The target was an MPN domain-containing protein.

Target sequence: MTEYNNKTIFLPQQIYDKIREAAERELPDEACGYLAGQDDTITDIIPMTNCDHSPEHFSFDPHEQFAAARAARKNGQELIAVYHSHPASPAKMSDEDIKLAADKNIIYIIYSVSENRLGAFKIGDQSVIMEINIIIR

Starting nanobody, numbered sequentially along the chain: QVQLVETGGGLVQAGGSLRLSCATSGFTSRNNIMGWYRQAPGKERELVASIFDDGRTEYADSVKGRFTISRDNAKNTISLEMNSLKPDDTAVYYCNIEILMFSVRENWGQGTQVTVSS

Predicted starting complex, target first:
């Protein structure tokens, strides 16, 4: 069950454009990466290698994850969100995404190429999916 | 709750050897990176060595060939064998674990002093 949350995150238009560009460039595979910033405001994008090389799922190399976290800390930022693209499916967390998303401390941002739209989600208690309000500006 | 307990610090003559150990507990994730950092007076904390759960290692250039990190996943411990010690190795050494979910979380020990006399 998807529930709304009153939390809002802010995504700069230029970073949204970079997500879209990456999603198109990586077709037919899912693009993925991190979004860094402070509090509720995203200020940077860290593209990551999709180790699955798949149009339907993604995974990160743990070494790239560690490097991304260290880079963000060095810049005084934190990793706010993980993003990935859906080449042909909606901007929603799939059942597989939900099963694999155990981390309650990060926001999941999904860009759908087919819908040309973006959704943001967080995992709550007992794996309840919470839709997050996202403002592109 | 994650706990990290360092042992093995002390005073040693230059050219000597020392072995640090870190016992870890309070986590269930297998995807993690353990490591040693050090902080000398007036300097920033720096990475010395890290080791992934698959055994892959990284070392600071200043310690390559002299220090060896190892881990025992069954006992949840890591060790740092330090050979050919130099006065510049004098620092507080901290054990660290980063638990790799999507949000990467650091956990630190209290630190153990290593002093290398000339």

All structures and binding effects described here were predicted by computation, and none was measured.

The first candidate replaced S with F at position 103, in the binder's CDR3. Its binding was expected to be weaker than that of the reference, the best design so far and at this point the starting nanobody. S103 had hydrogen-bonded to target D103 through both backbone and side chain, and rested against target N105 and I106. The candidate could not be placed reliably, perhaps because a ring neither fitted there nor replaced the hydroxyl.

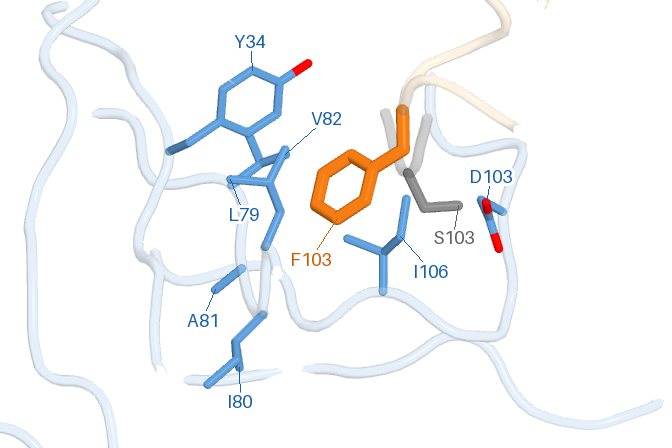
S to F at position 103, with the old side chain gray, the new one orange and target residues, including D103 and I106, blue. Only one of the repeated predictions is pictured each time, with dashes for its possible hydrogen bonds; the text follows the consensus of the predictions, so the two can differ.

Replacing F with S at position 52, in CDR2, was a probable impairment to predicted binding. F52 had lain against target H63, and serine gave no dependable bound arrangement. Losing a broad aromatic surface beside the histidine was a plausible cause.

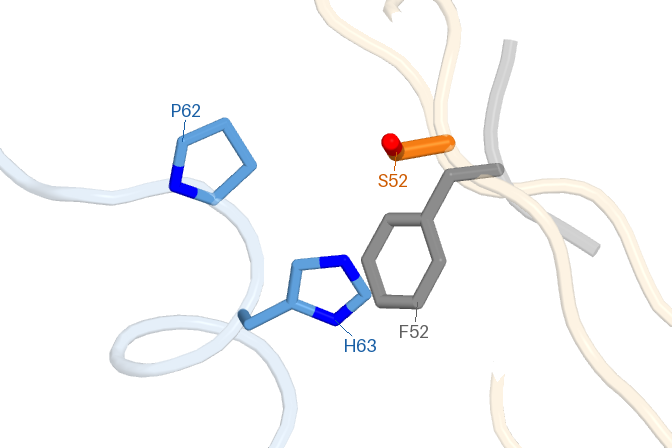
F to S at position 52, beside target P62 and H63.

The candidate with R to Y at position 105, in CDR3, was predicted to bind less tightly than the reference. R105 had only grazed target N105, yet with tyrosine the binder's placement became uncertain. So marginal a contact did not explain the loss.

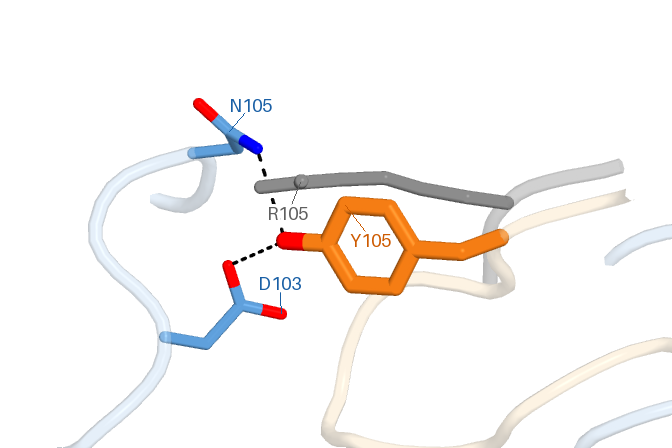
R to Y at position 105, beside target D103 and N105.

When the binder carried F to Y at position 52, its computed affinity fell. Tyrosine retained the ring that had met target H63, but no convincing complex emerged. Aromatic character alone seemed insufficient, and the added hydroxyl may have been hard to accommodate.

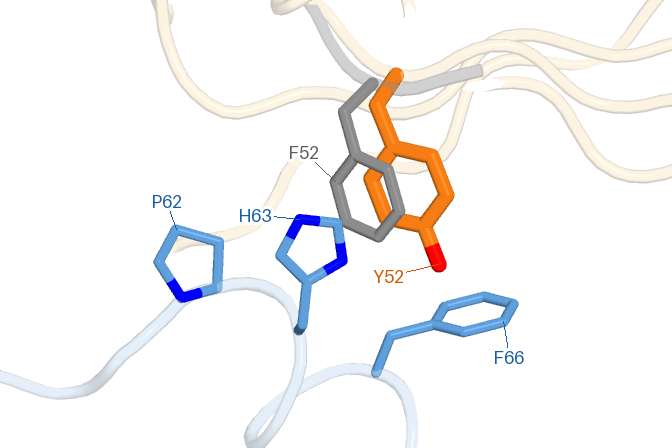
F to Y at position 52, with target P62, H63 and F66.

A look at R to S at position 105 showed impaired binding in the model. Arginine's faint contact with target N105 gave way to an unresolved binding mode. Since both a small and a large replacement had fared poorly, arginine may have mattered through its charge or its influence on loop shape.

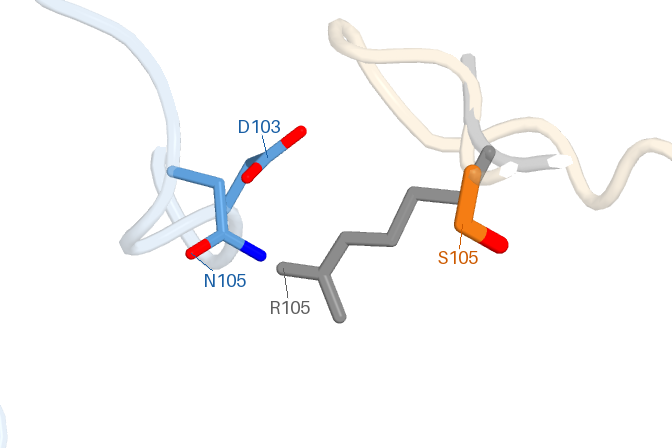
R to S at position 105, near target D103 and N105.

For F to T at position 52, binding was expected to be weaker than the reference's. The candidate had no trustworthy placement, and a short, branched side chain probably could not cover target H63 as the ring had. All three replacements here had introduced a hydroxyl, consistent with a preference for nonpolar phenylalanine.

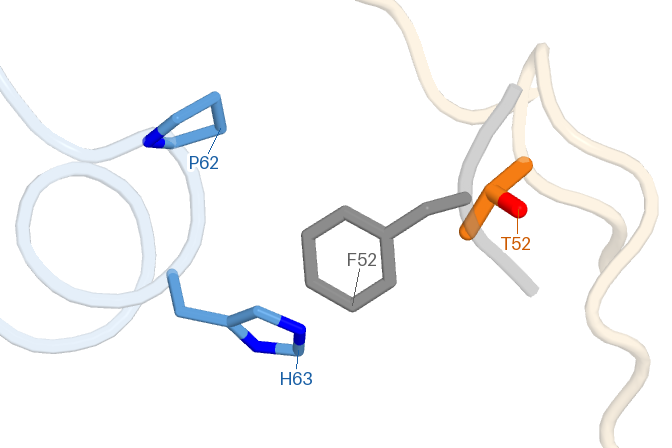
F to T at position 52, near target P62 and H63.

Replacing E with Q at position 106, in CDR3, was a probable improvement in predicted binding. E106 had both leaned on target R73 and formed a salt bridge with it, whereas Q106 kept only the packing. Binder E98 already paired with that arginine, so a neutral amide may have preserved the fit while sparing the cost of a second negative charge nearby. This candidate became the reference.

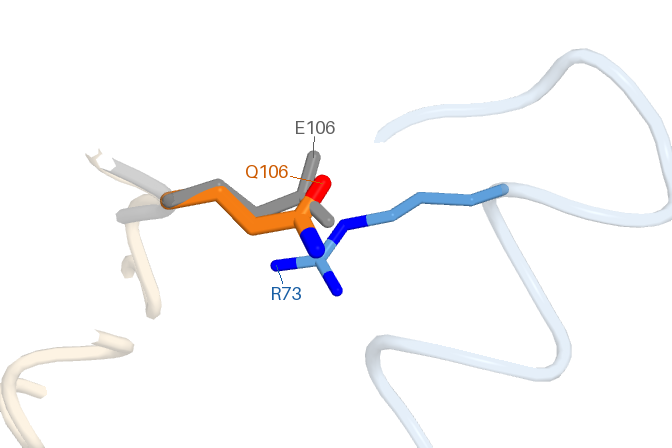
E to Q at position 106, with target R73.

The candidate with L to I at position 100, in CDR3, was predicted to bind less tightly than the new reference. There, L100 touched target P62, Q65 and F66, while isoleucine reached only Q65. The two side chains are equal in size, so branching closer to the backbone probably cost coverage of this target helix.

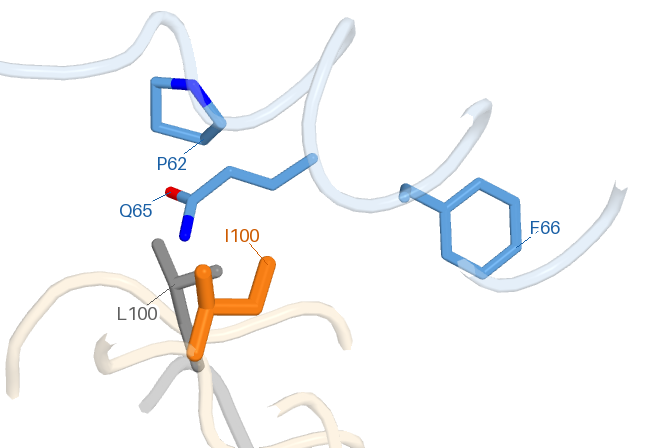
L to I at position 100, with target P62, Q65 and F66.

When R to Y at position 105 was made alongside Q106, computed affinity fell sharply. R105 had only brushed target R73 in the reference. Tyrosine packed against target D103 and N105 and hydrogen-bonded to both, but the backbone hydrogen bond between binder V104 and target R73 disappeared. The new contacts may have pulled the loop out of a better position.

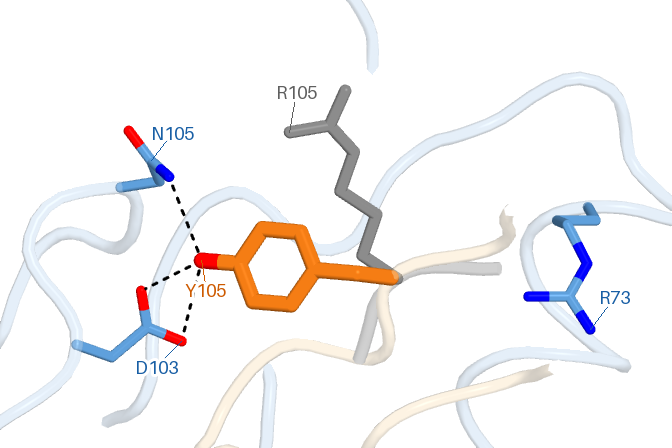
R to Y at position 105, with target R73, D103 and N105.

A look at R to H at position 56, in CDR2, showed little movement in predicted binding. R56 had made only glancing contact with target D61 and H63 in the reference, and histidine held no lasting contact. There was apparently little to lose, and the reference kept R56.

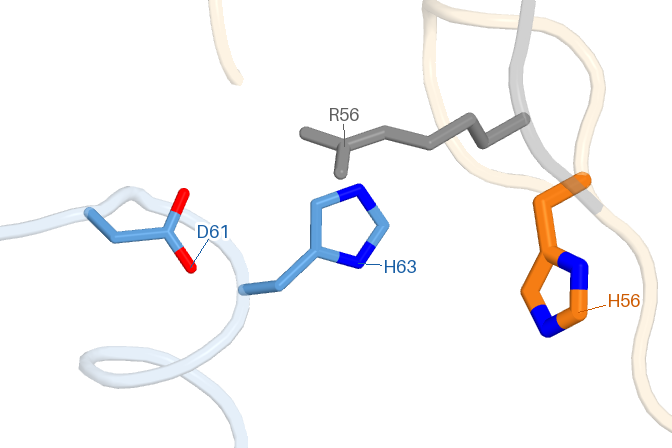
R to H at position 56, near target D61 and H63.

For S to Y at position 103, binding was expected to be far weaker than the reference's. Serine's hydrogen bonds to target D103 and its fit against target N105 and I106 gave way to an uncertain complex. As with phenylalanine, bulk was the likely problem, and a hydroxyl at the end of a ring did not appear to substitute for serine's.

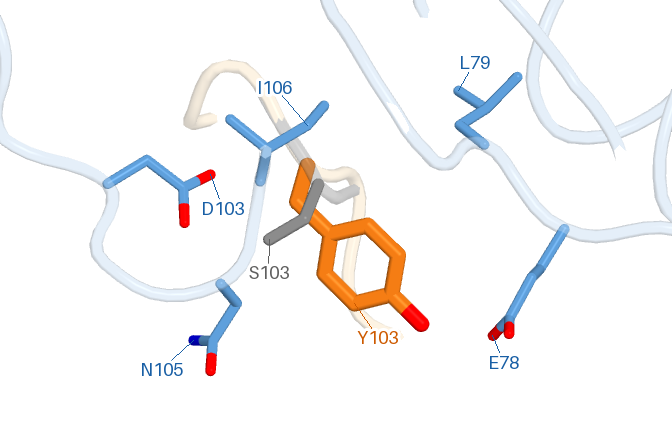
S to Y at position 103, with target L79, D103, N105 and I106.

Replacing V with G at position 104, in CDR3, came out as a large predicted impairment. V104 had sat against target Q65, F66 and A69, with a backbone hydrogen bond to target R73. Glycine merely skimmed target D103. Removing the side chain probably both emptied a nonpolar contact and loosened the loop.

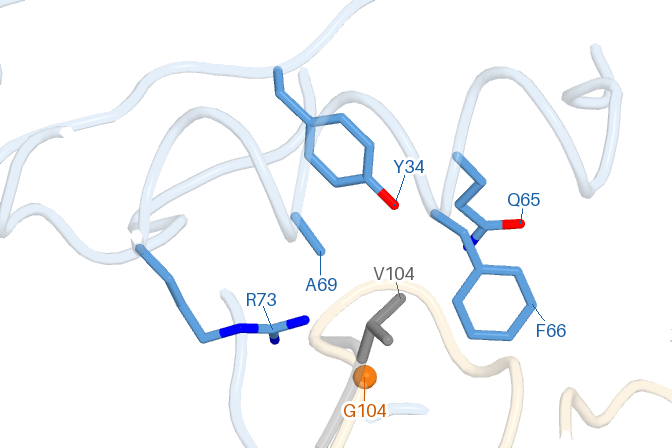
V to G at position 104, with target Y34, Q65, F66, A69 and R73.

The candidate with Q to T at position 106 was predicted to bind much less tightly than the reference. Q106 had rested along target R73, and with threonine the binder found no reliable position. The shorter, branched side chain may have lacked the reach to meet the arginine.

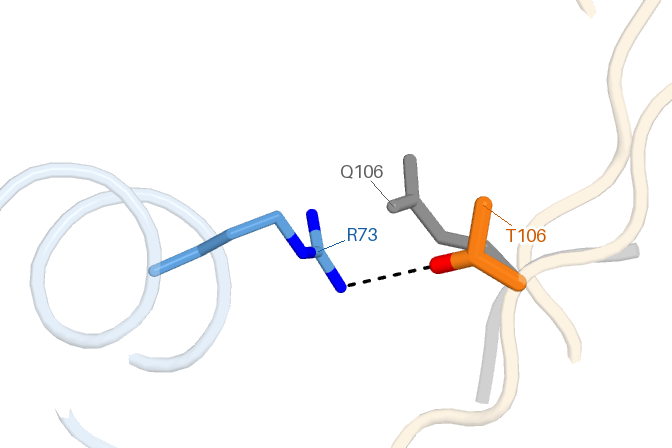
Q to T at position 106, beside target R73.

When the binder carried I to V at position 33, in CDR1, its computed affinity rose. Both side chains packed against target F66, but with valine, binder S50 also reached that ring. Trimming one carbon may have let F66 settle closer to the nanobody. This candidate, which retained Q106, became the reference.

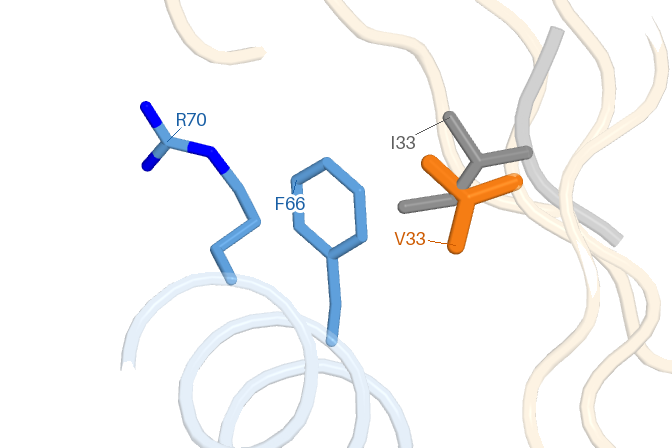
I to V at position 33, with target F66 and R70.

A look at F to Y at position 102, in CDR3, showed essentially unchanged binding in the model. Either ring nestled among target F58, F60, V82, I106 and Y108, and the backbone hydrogen bonds to target Y34 and D103 persisted. The pocket seemed to tolerate the hydroxyl without rewarding it, and F102 stayed.

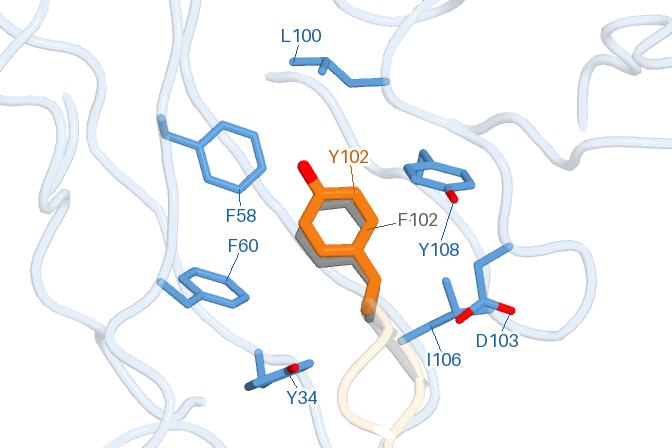
F to Y at position 102, among target Y34, F58, F60, D103, I106 and Y108.

For Q to Y at position 106, binding was expected to be far weaker than the reference's. Glutamine had lain against target R73, but tyrosine made no persistent target contact. Binder E98 also lost its salt bridge to R73, while binder S103 and V104 lost their packing against target N105 and Q65, respectively. These wider losses suggested that the ring disturbed the seating of CDR3.

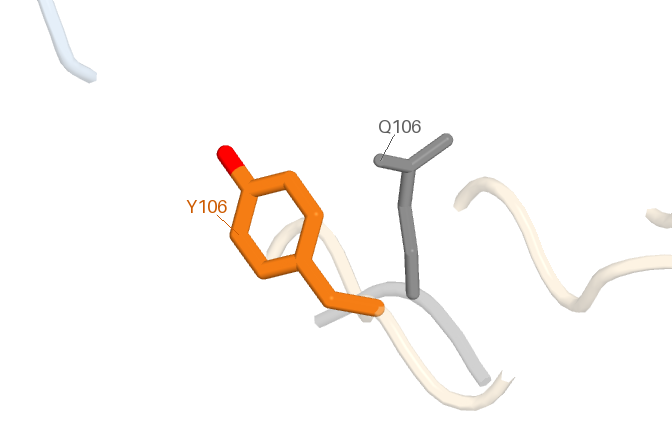
Q to Y at position 106, with the old binder overlaid on the new pose and no target residue near enough to draw.

The best design carried two replacements, I to V at position 33 and E to Q at position 106. It was predicted to bind far better than the starting nanobody, with moderate confidence in its modelled interface.

Final sequence: QVQLVETGGGLVQAGGSLRLSCATSGFTSRNNVMGWYRQAPGKERELVASIFDDGRTEYADSVKGRFTISRDNAKNTISLEMNSLKPDDTAVYYCNIEILMFSVRQNWGQGTQVTVSS

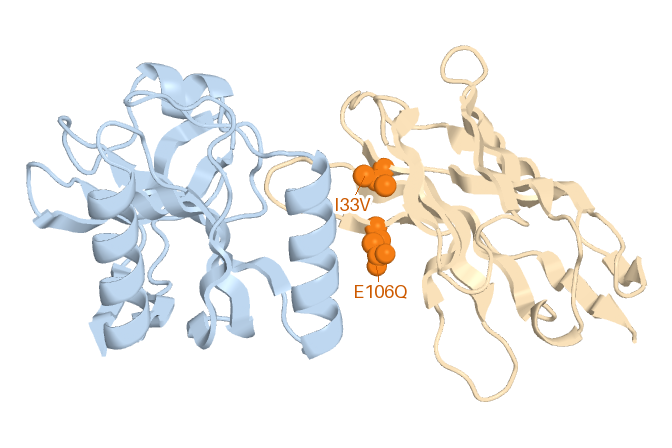
The whole final complex, with the target pale blue, the binder pale orange and the side chains of binder V33 and Q106 as orange spheres.

Overall, the predictions favored an interface carried mainly by CDR3. They placed an aromatic ring, F or Y, at binder position 102 in the target's hydrophobic pocket, and preferred a small serine at 103 bonded to target D103. Along the target helix, they favored nonpolar side chains of particular shapes: binder V33 against F66, F52 against H63, L100 against P62, and V104 against Q65 and A69. Target R73 was best served by a salt bridge from binder E98 and a long, neutral glutamine at 106.

Binder position 56 accepted R or H, while 105 was best left as R despite its sparse contacts. The predictions argued against rings at 103, hydroxyl-bearing residues at 52, isoleucine at 100, glycine at 104, and threonine or tyrosine at 106. Added hydrogen bonds or salt bridges did not by themselves signal better predicted binding, and the gains came from small replacements that preserved the packing at their positions.